A histidine sits on a helix at the heart of this site, with a small hydrophobic patch beside it, arginines around it and an N-terminal loop to one side. The target was a bacterial hemerythrin-like domain-containing protein, and the binder was a 74-residue helical minibinder. All structures and binding effects described here came from prediction, and none was measured.

Target sequence: MKPLKRHPALIGLSRDHHHSLSLCVRLLRTPEERHRDELEPHFSELETHFREEETKFAPIWQNVAPELKQRFEKDHARLRQMMASPEYGNAAWNTAFATTLRDHARFEERELFPAAEPFLPA

Starting binder sequence: MIEELRRKKDRFKYYYDKYKEYNLSDAFEHFIEFAEVFDELKRSGGLNSAALVAELLSNYDSFMRKIDAFERSQ

Structure prediction before any mutation:
Amino acid sequence: MKPLKRHPALIGLSRDHHHSLSLCVRLLRTPEERHRDELEPHFSELETHFREEETKFAPIWQNVAPELKQRFEKDHARLRQMMASPEYGNAAWNTAFATTLRDHARFEERELFPAAEPFLPA
Amino acid sequence: MIEELRRKKDRFKYYYDKYKEYNLSDAFEHFIEFAEVFDELKRSGGLNSAALVAELLSNYDSFMRKIDAFERSQ
Repeated sequence: MKPLKRHPALIGLSRDHHHSLSLCVRLLRTPEERHRDELEPHFSELETHFREEETKFAPIWQNVAPELKQRFEKDHARLRQMMASPEYGNAAWNTAFATTLRDHARFEERELFPAAEPFLPA
Repeated sequence: MIEELRRKKDRFKYYYDKYKEYNLSDAFEHFIEFAEVFDELKRSGGLNSAALVAELLSNYDSFMRKIDAFERSQ
């Protein structure tokens, strides 16, 4: 399939994913560092990002494969759980958070967004 | 070498800005990785610079292959 332009309603969300992926690269390259100064503001950004996605997709979940909704909700719940109990400077926590966030962002970019775009309002 | 890498960074950014509204996430991950490794190279003052330069070149080559394929598909 040829790459298509991103639906206008999703362009900002995709840009948010690029910021998250940049943070994930830093966490994975130096997982034993604390990263608190960049993680704490990003937690707030992610919560806003998650709420925007949940609002946008709520009216269209019936139009897409149900496993996409299941994965979306599972990932958001897991990331919220991790953000509620951060372990700054713990390499295992930093690695698990970055891996979970990166894989979630990839899921949305590669699978969810293309499947949902036909059903989003113009 | 630094000048050559800087020119590659500029070319990366040119294509990223040009195509950022397209669903090219695989290619853009290479741009993101390149940017972070380039900042690391600058901060390191040259420590392990051969390994960092190899990562930069690998990400650049992978990005350009994906951009070339995209442009051929248009």

## Candidate 1: E36N

E36N, in binder helix 2, was predicted to bind more tightly than the start. Glu36 had rested against target Val25 and formed a salt bridge with target Arg26. Asn36 kept the Val25 contact and hydrogen-bonded to both Ser22 and Arg26 of the target, so the shorter, neutral amide apparently suited this polar spot better. This candidate became the current lead.

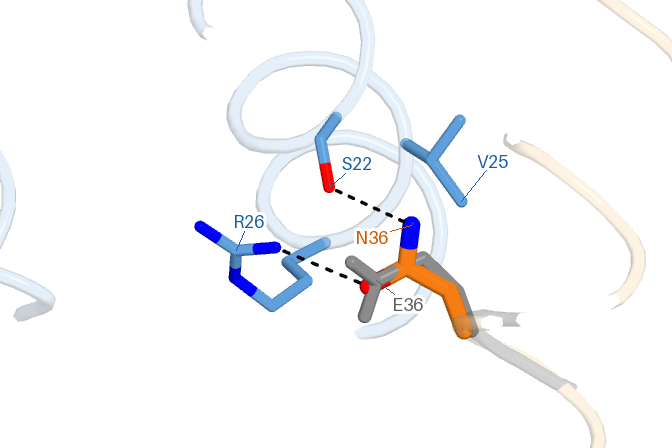
E36N beside target Ser22, Val25 and Arg26, with the old side chain in gray, the new one in orange and target residues in blue. Each close-up shows one of several predicted models, with close polar atoms joined by dashes; some don't hold up in repeat predictions, and the text doesn't count them.

## Candidate 2: N23M

The loop edit N23M was predicted to destabilize the complex and was dropped. Met23 kept the backbone hydrogen bond to target Leu4 and reached target Pro114, but lost the hydrogen bond from Asn23 to target Arg6. The added nonpolar contact apparently did not compensate.

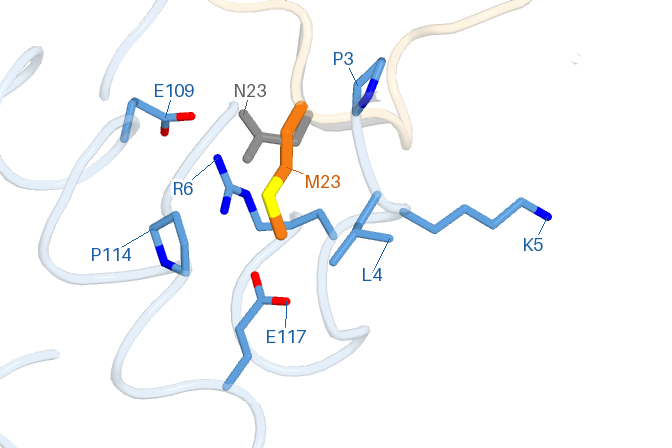
N23M near target Leu4, Arg6 and Pro114.

## Candidate 3: E29D and E55Y

With E29D in helix 2 and E55Y in helix 3, the binder was predicted to bind more weakly. Asp29 still paired with target Arg106 and Arg110, but the shorter side chain no longer lay against target Leu21 and Arg106. Tyr55 gave up a salt bridge to target Arg29, and binder Phe28 lost contact with target His18. Either edit could have been responsible, and neither was kept.

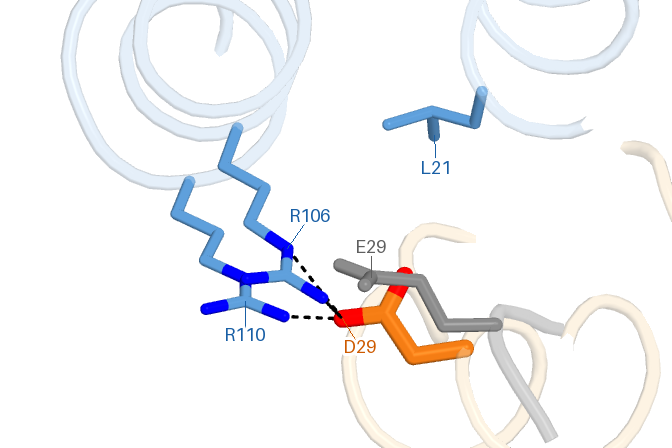
E29D with target Leu21, Arg106 and Arg110.

## Candidate 4: E21G

E21G, in the binder loop, left predicted binding about the same and was not adopted. Glycine lost the contact with target Ile11 but preserved the backbone hydrogen bond to target Arg6, suggesting that the side chain contributed little in this lead.

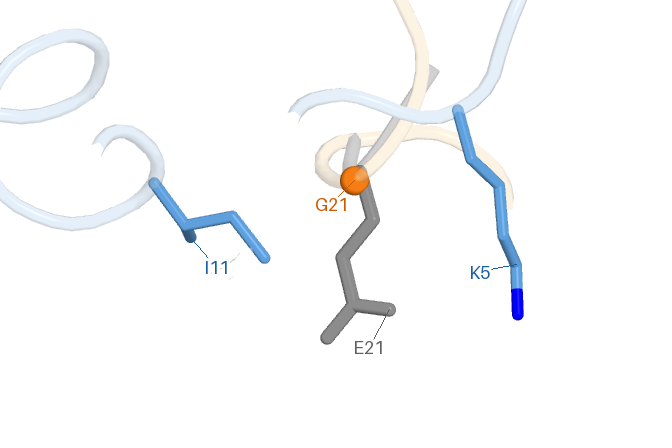
E21G near target Lys5 and Ile11.

## Candidate 5: S73D

At the end of helix 3, S73D was predicted to leave stability essentially unchanged. Serine and aspartate both touched target Lys2 and made a backbone hydrogen bond with it, and the new charge formed no salt bridge. Ser73 stayed.

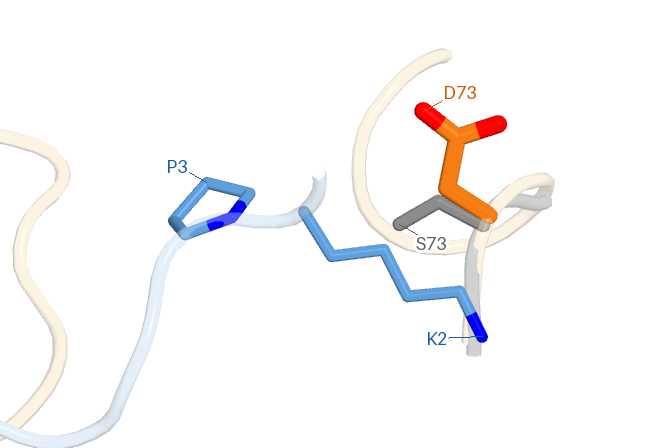
S73D beside target Lys2 and Pro3.

## Candidate 6: N23E and E29Q

Together, N23E and E29Q were predicted to destabilize the complex severely. Glu23 gained a salt bridge to target Arg6 but sat near the like charge of target Glu117. Neutral Gln29 lost the salt bridges to target Arg106 and Arg110 and only grazed the surface, while binder Glu33 lost its pairing with target Arg29. Repulsion and lost attraction may both have contributed, and the pair was rejected.

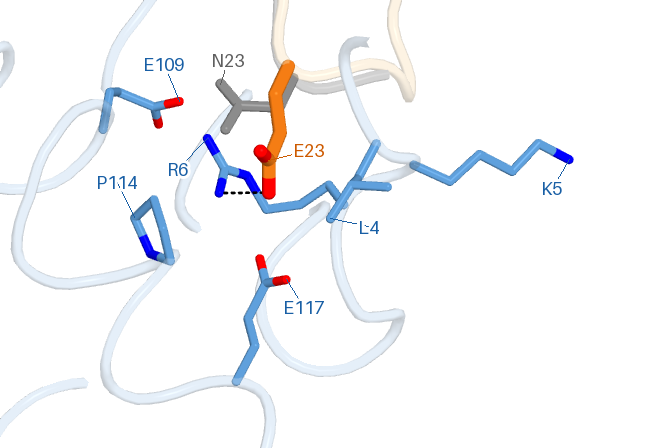
N23E among target Leu4, Arg6 and Glu117.

## Candidate 7: F28S

F28S, in helix 2, was predicted to bind far more weakly. The Phe28 ring had lain against target His18, which serine could scarcely reach, and binder Ser25 also lost contact with target Glu109. Covering the histidine probably required a large side chain, and Phe28 was retained.

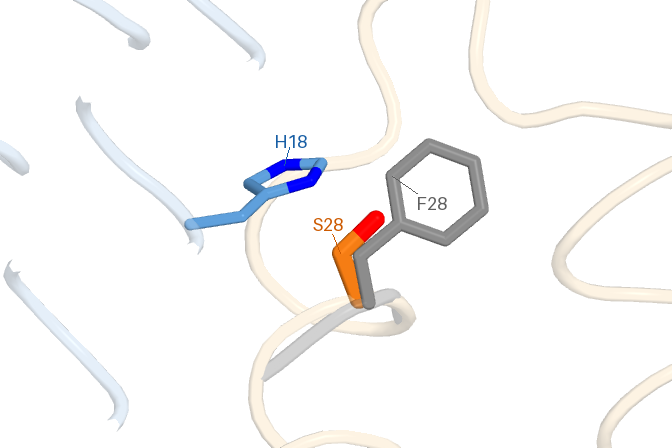
F28S next to target His18.

## Candidate 8: N23V and I32S

The candidate carrying N23V and I32S was predicted to bind much more weakly and was discarded. It could not be placed reliably on the target, so its contacts were unknown. In the current lead, Asn23 bonded to target Leu4 and Arg6, and Ile32 of helix 2 nestled against target His18, Leu21 and Ser22. Disturbing either anchor might explain the result.

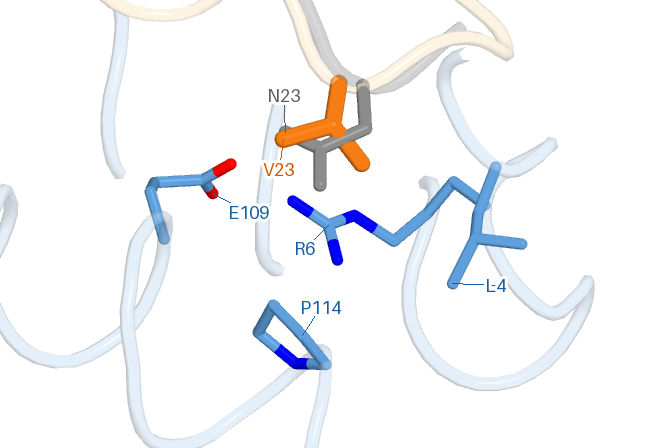
N23V with target Leu4, Arg6, Glu109 and Pro114.

## Candidate 9: L24Y

The loop edit L24Y made no appreciable difference to predicted binding. Tyrosine leaned on target Pro3 as leucine had, while binder Asn23 traded its contacts with target Arg6 for new ones with target Leu4, including a hydrogen bond. The exchange seemed roughly even, and Leu24 remained.

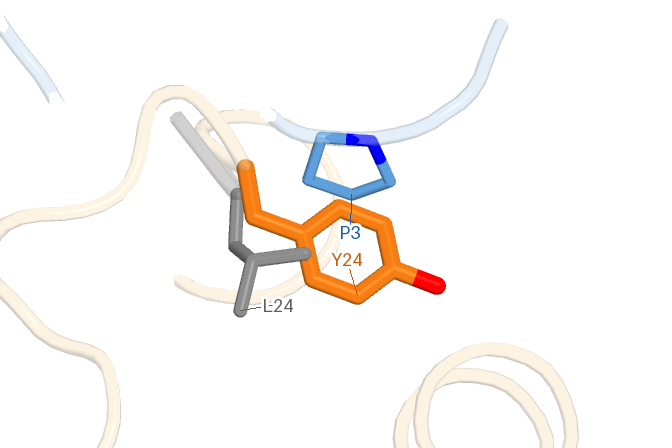
L24Y beside target Pro3.

## Candidate 10: E40H and L52E

Combining E40H in helix 2 with L52E in helix 3 was predicted to destabilize the complex. His40 lost the salt bridge to target Arg29, while Glu52 formed one where leucine had only brushed that arginine. The relocated charge was apparently no equal substitute, although the edits were not tested separately. Both were dropped.

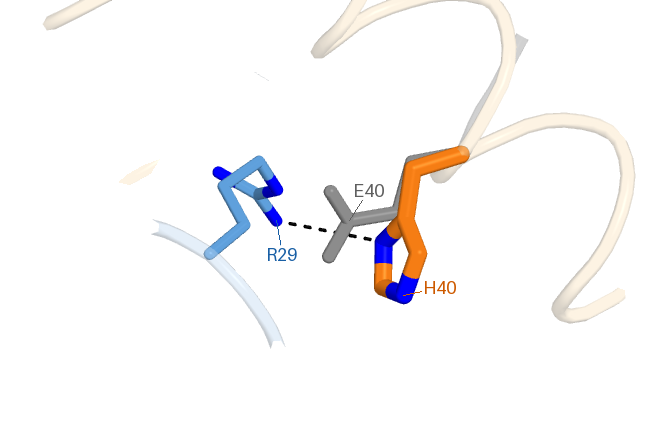
E40H near target Arg29.

## Candidate 11: I32Y

I32Y was predicted to destabilize the complex greatly. Tyr32 still touched target His18, Leu21 and Ser22 and even added a hydrogen bond to His18, though binder Glu29 lost contact with Leu21. The contacts alone hardly explained so large a penalty, but the ring may have been too bulky for this spot. Ile32 stayed.

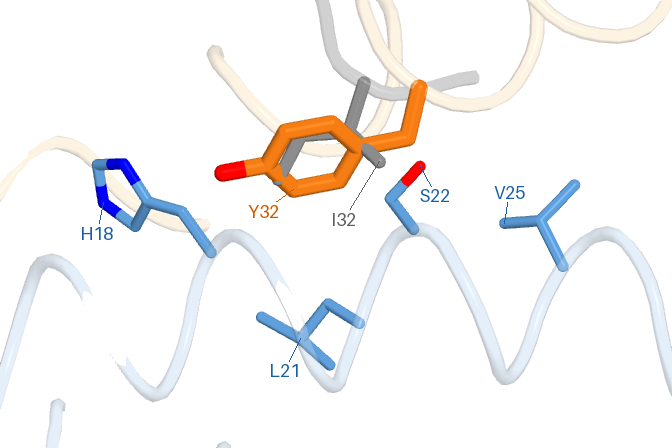
I32Y against target His18, Leu21, Ser22 and Val25.

## Candidate 12: Y22W

With Y22W in its loop, the binder was predicted to bind about as tightly as the current lead. The larger ring kept the contact with target Lys5 and extended to target Leu4 without evident benefit. The edit was not carried forward.

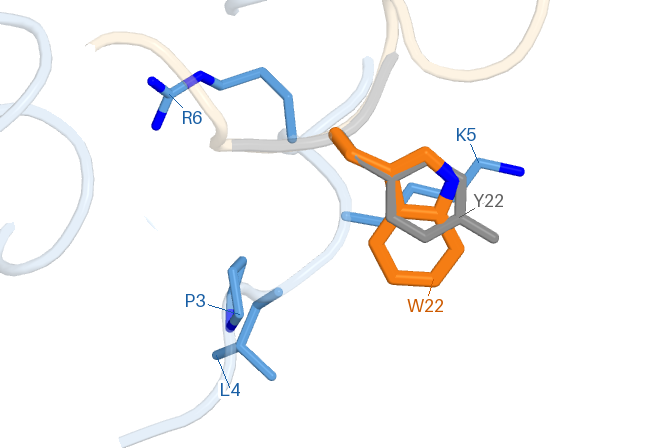
Y22W along target Pro3, Leu4, Lys5 and Arg6.

## Candidate 13: Y22F

Y22F was likewise predicted to be neutral and was set aside. Phenylalanine rested on target Lys5 just as tyrosine had, suggesting that an aromatic ring sufficed and the hydroxyl was dispensable.

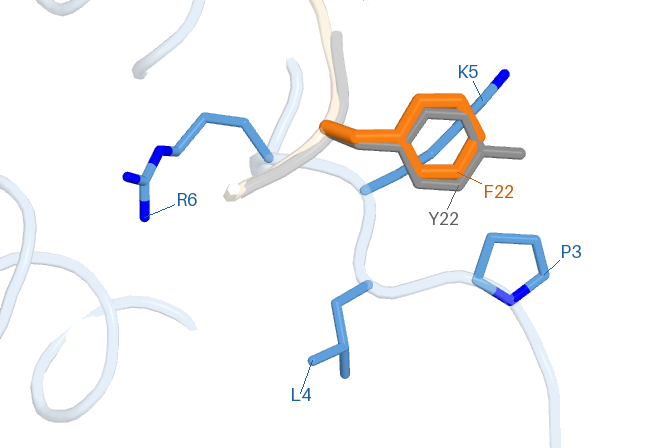
Y22F along target Pro3, Leu4, Lys5 and Arg6.

## Candidate 14: N23W and E55Q

N23W with E55Q was predicted to bind far more weakly. Trp23 kept the backbone bond to target Leu4 and reached target Pro114 but, like methionine, made no hydrogen bond to target Arg6. Target Arg29 lost its salt bridges to binder positions 55 and 33. The cost could not be assigned to one edit, and neither was kept.

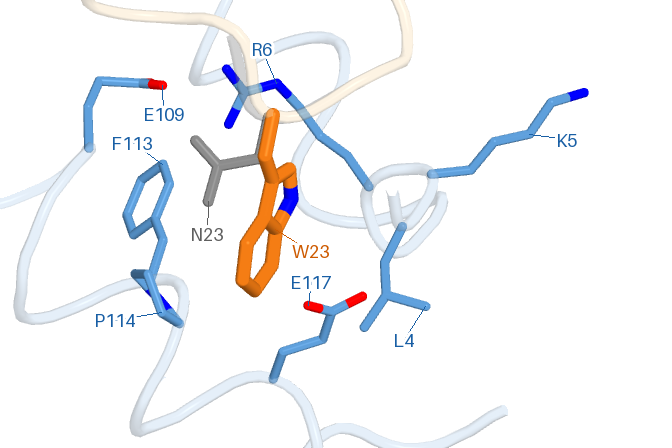
N23W among target Leu4, Arg6, Phe113 and Pro114.

## Candidate 15: F70M

In helix 3, F70M was predicted to destabilize the complex. Both side chains touched target Pro3, but a flat aromatic face may suit proline better than a flexible chain does. Binder Glu29 also lost contact with target Leu21. The current lead kept Phe70.

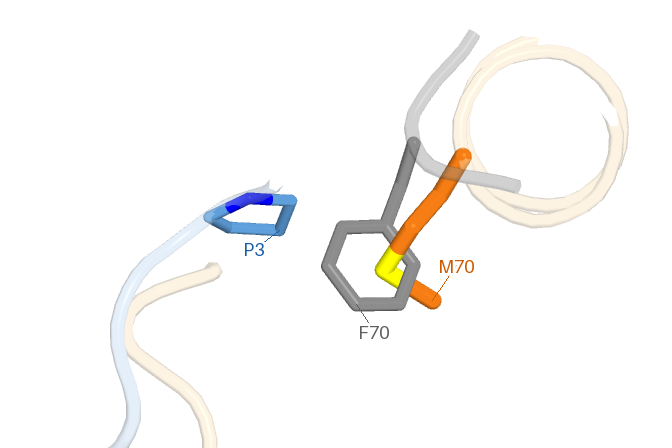
F70M beside target Pro3.

## Candidate 16: K20L and E33V

K20L in the loop and E33V in helix 2 were together predicted to stabilize the complex. Lys20 had held a positive charge near target Arg15, whereas Leu20 lay against that arginine. Val33 gave up the salt bridge to target Arg29 and most of the contact with target Val25, and binder Leu24 left target Pro3. Relief of repulsion plausibly outweighed these losses, but neither edit was isolated. Both entered the current lead.

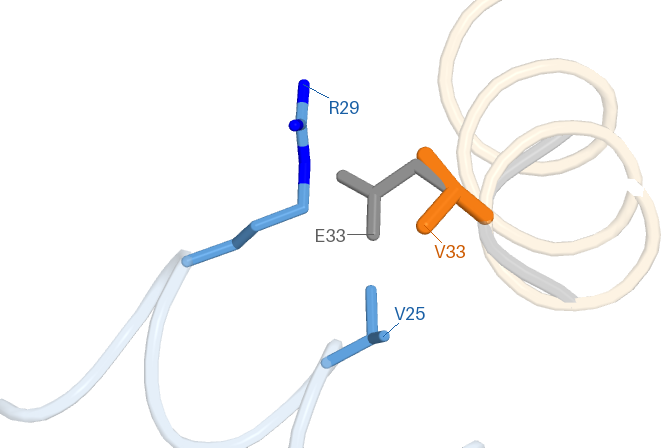
E33V near target Val25 and Arg29.

## Candidate 17: F12Q

F12Q, in helix 1, was predicted to bind more tightly and was carried forward. Neither Phe12 nor Gln12 made a lasting contact with the target, so direct contacts did not explain the gain. A salt bridge appeared between binder Glu21 and target Lys5, possibly reflecting an indirect effect on the loop.

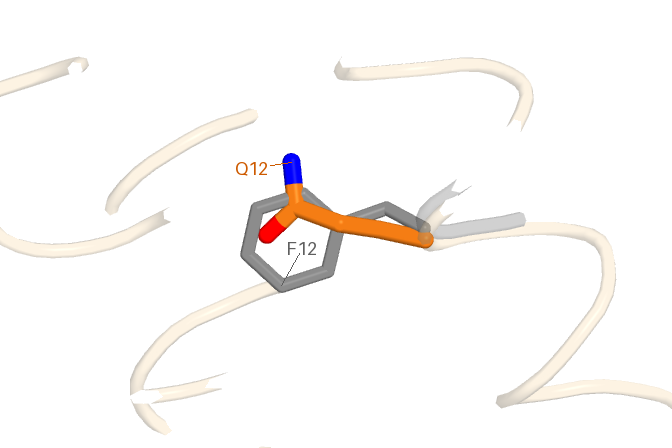
F12Q, with no target residue close enough to be drawn.

## Candidate 18: N36T

With N36T, the binder was predicted to bind more weakly. Thr36 kept the hydrogen bond to target Ser22 and still touched target Val25 and Arg26, but lost the hydrogen bond to Arg26. Binder Glu29 also fitted less closely against target Arg106. Asparagine, the only residue tried here that hydrogen-bonded to both Ser22 and Arg26, was retained.

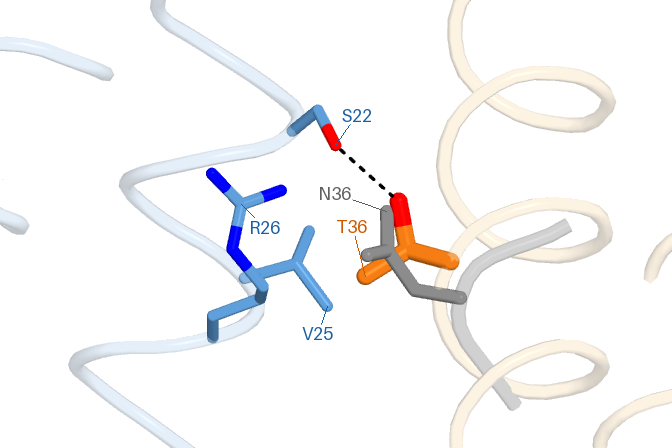
N36T beside target Ser22, Val25 and Arg26.

## The preferred design and its interface

Candidate 17 was the best overall. It carried F12Q, K20L, E33V and E36N, and was predicted to bind far more tightly than the start, with a confidently modelled interface.

Final binder sequence: MIEELRRKKDRQKYYYDKYLEYNLSDAFEHFIVFANVFDELKRSGGLNSAALVAELLSNYDSFMRKIDAFERSQ

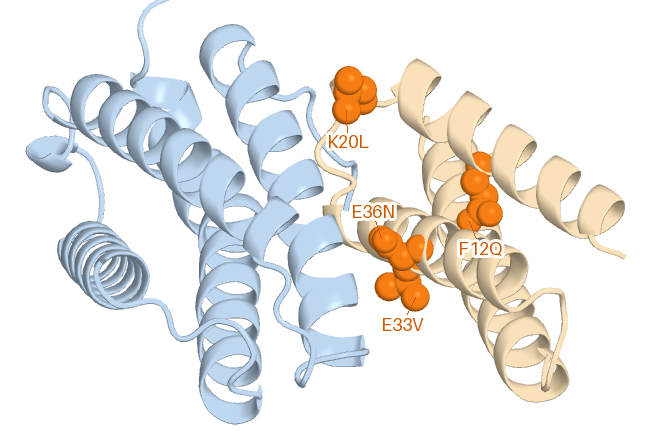
The whole final complex, with the target in pale blue, the binder in pale orange and side chains that differ from the start as orange spheres.

At the center of the site, the predictions favored a close nonpolar fit, with binder Phe28 on target His18 and binder Ile32 against target His18, Leu21 and Ser22. Serine at 28 and tyrosine at 32 were each very costly. Nearby, an amide at binder position 36 best matched target Ser22 and Arg26.

Around that center, the favored designs met target arginines with acids: binder Glu29 faced Arg106 and Arg110, and binder Glu40 and Glu55 faced Arg29. They also had leucine instead of lysine at binder position 20, near target Arg15. All this evidence came from paired edits, and not every salt bridge was needed, since binder Glu33 was replaced in an improved candidate.

Along the target's N-terminal loop, the predictions favored backbone hydrogen bonds from binder positions 21 and 23, a small polar asparagine at 23, and phenylalanine at 70 against target Pro3. Binder positions 21, 22, 24 and 73 tolerated the substitutions tried, and glutamine was preferred to phenylalanine at 12, outside the interface. The predictions argued against uncovering target His18, putting bulky side chains at binder positions 23 or 32, and removing the glutamates at 29, 40 and 55.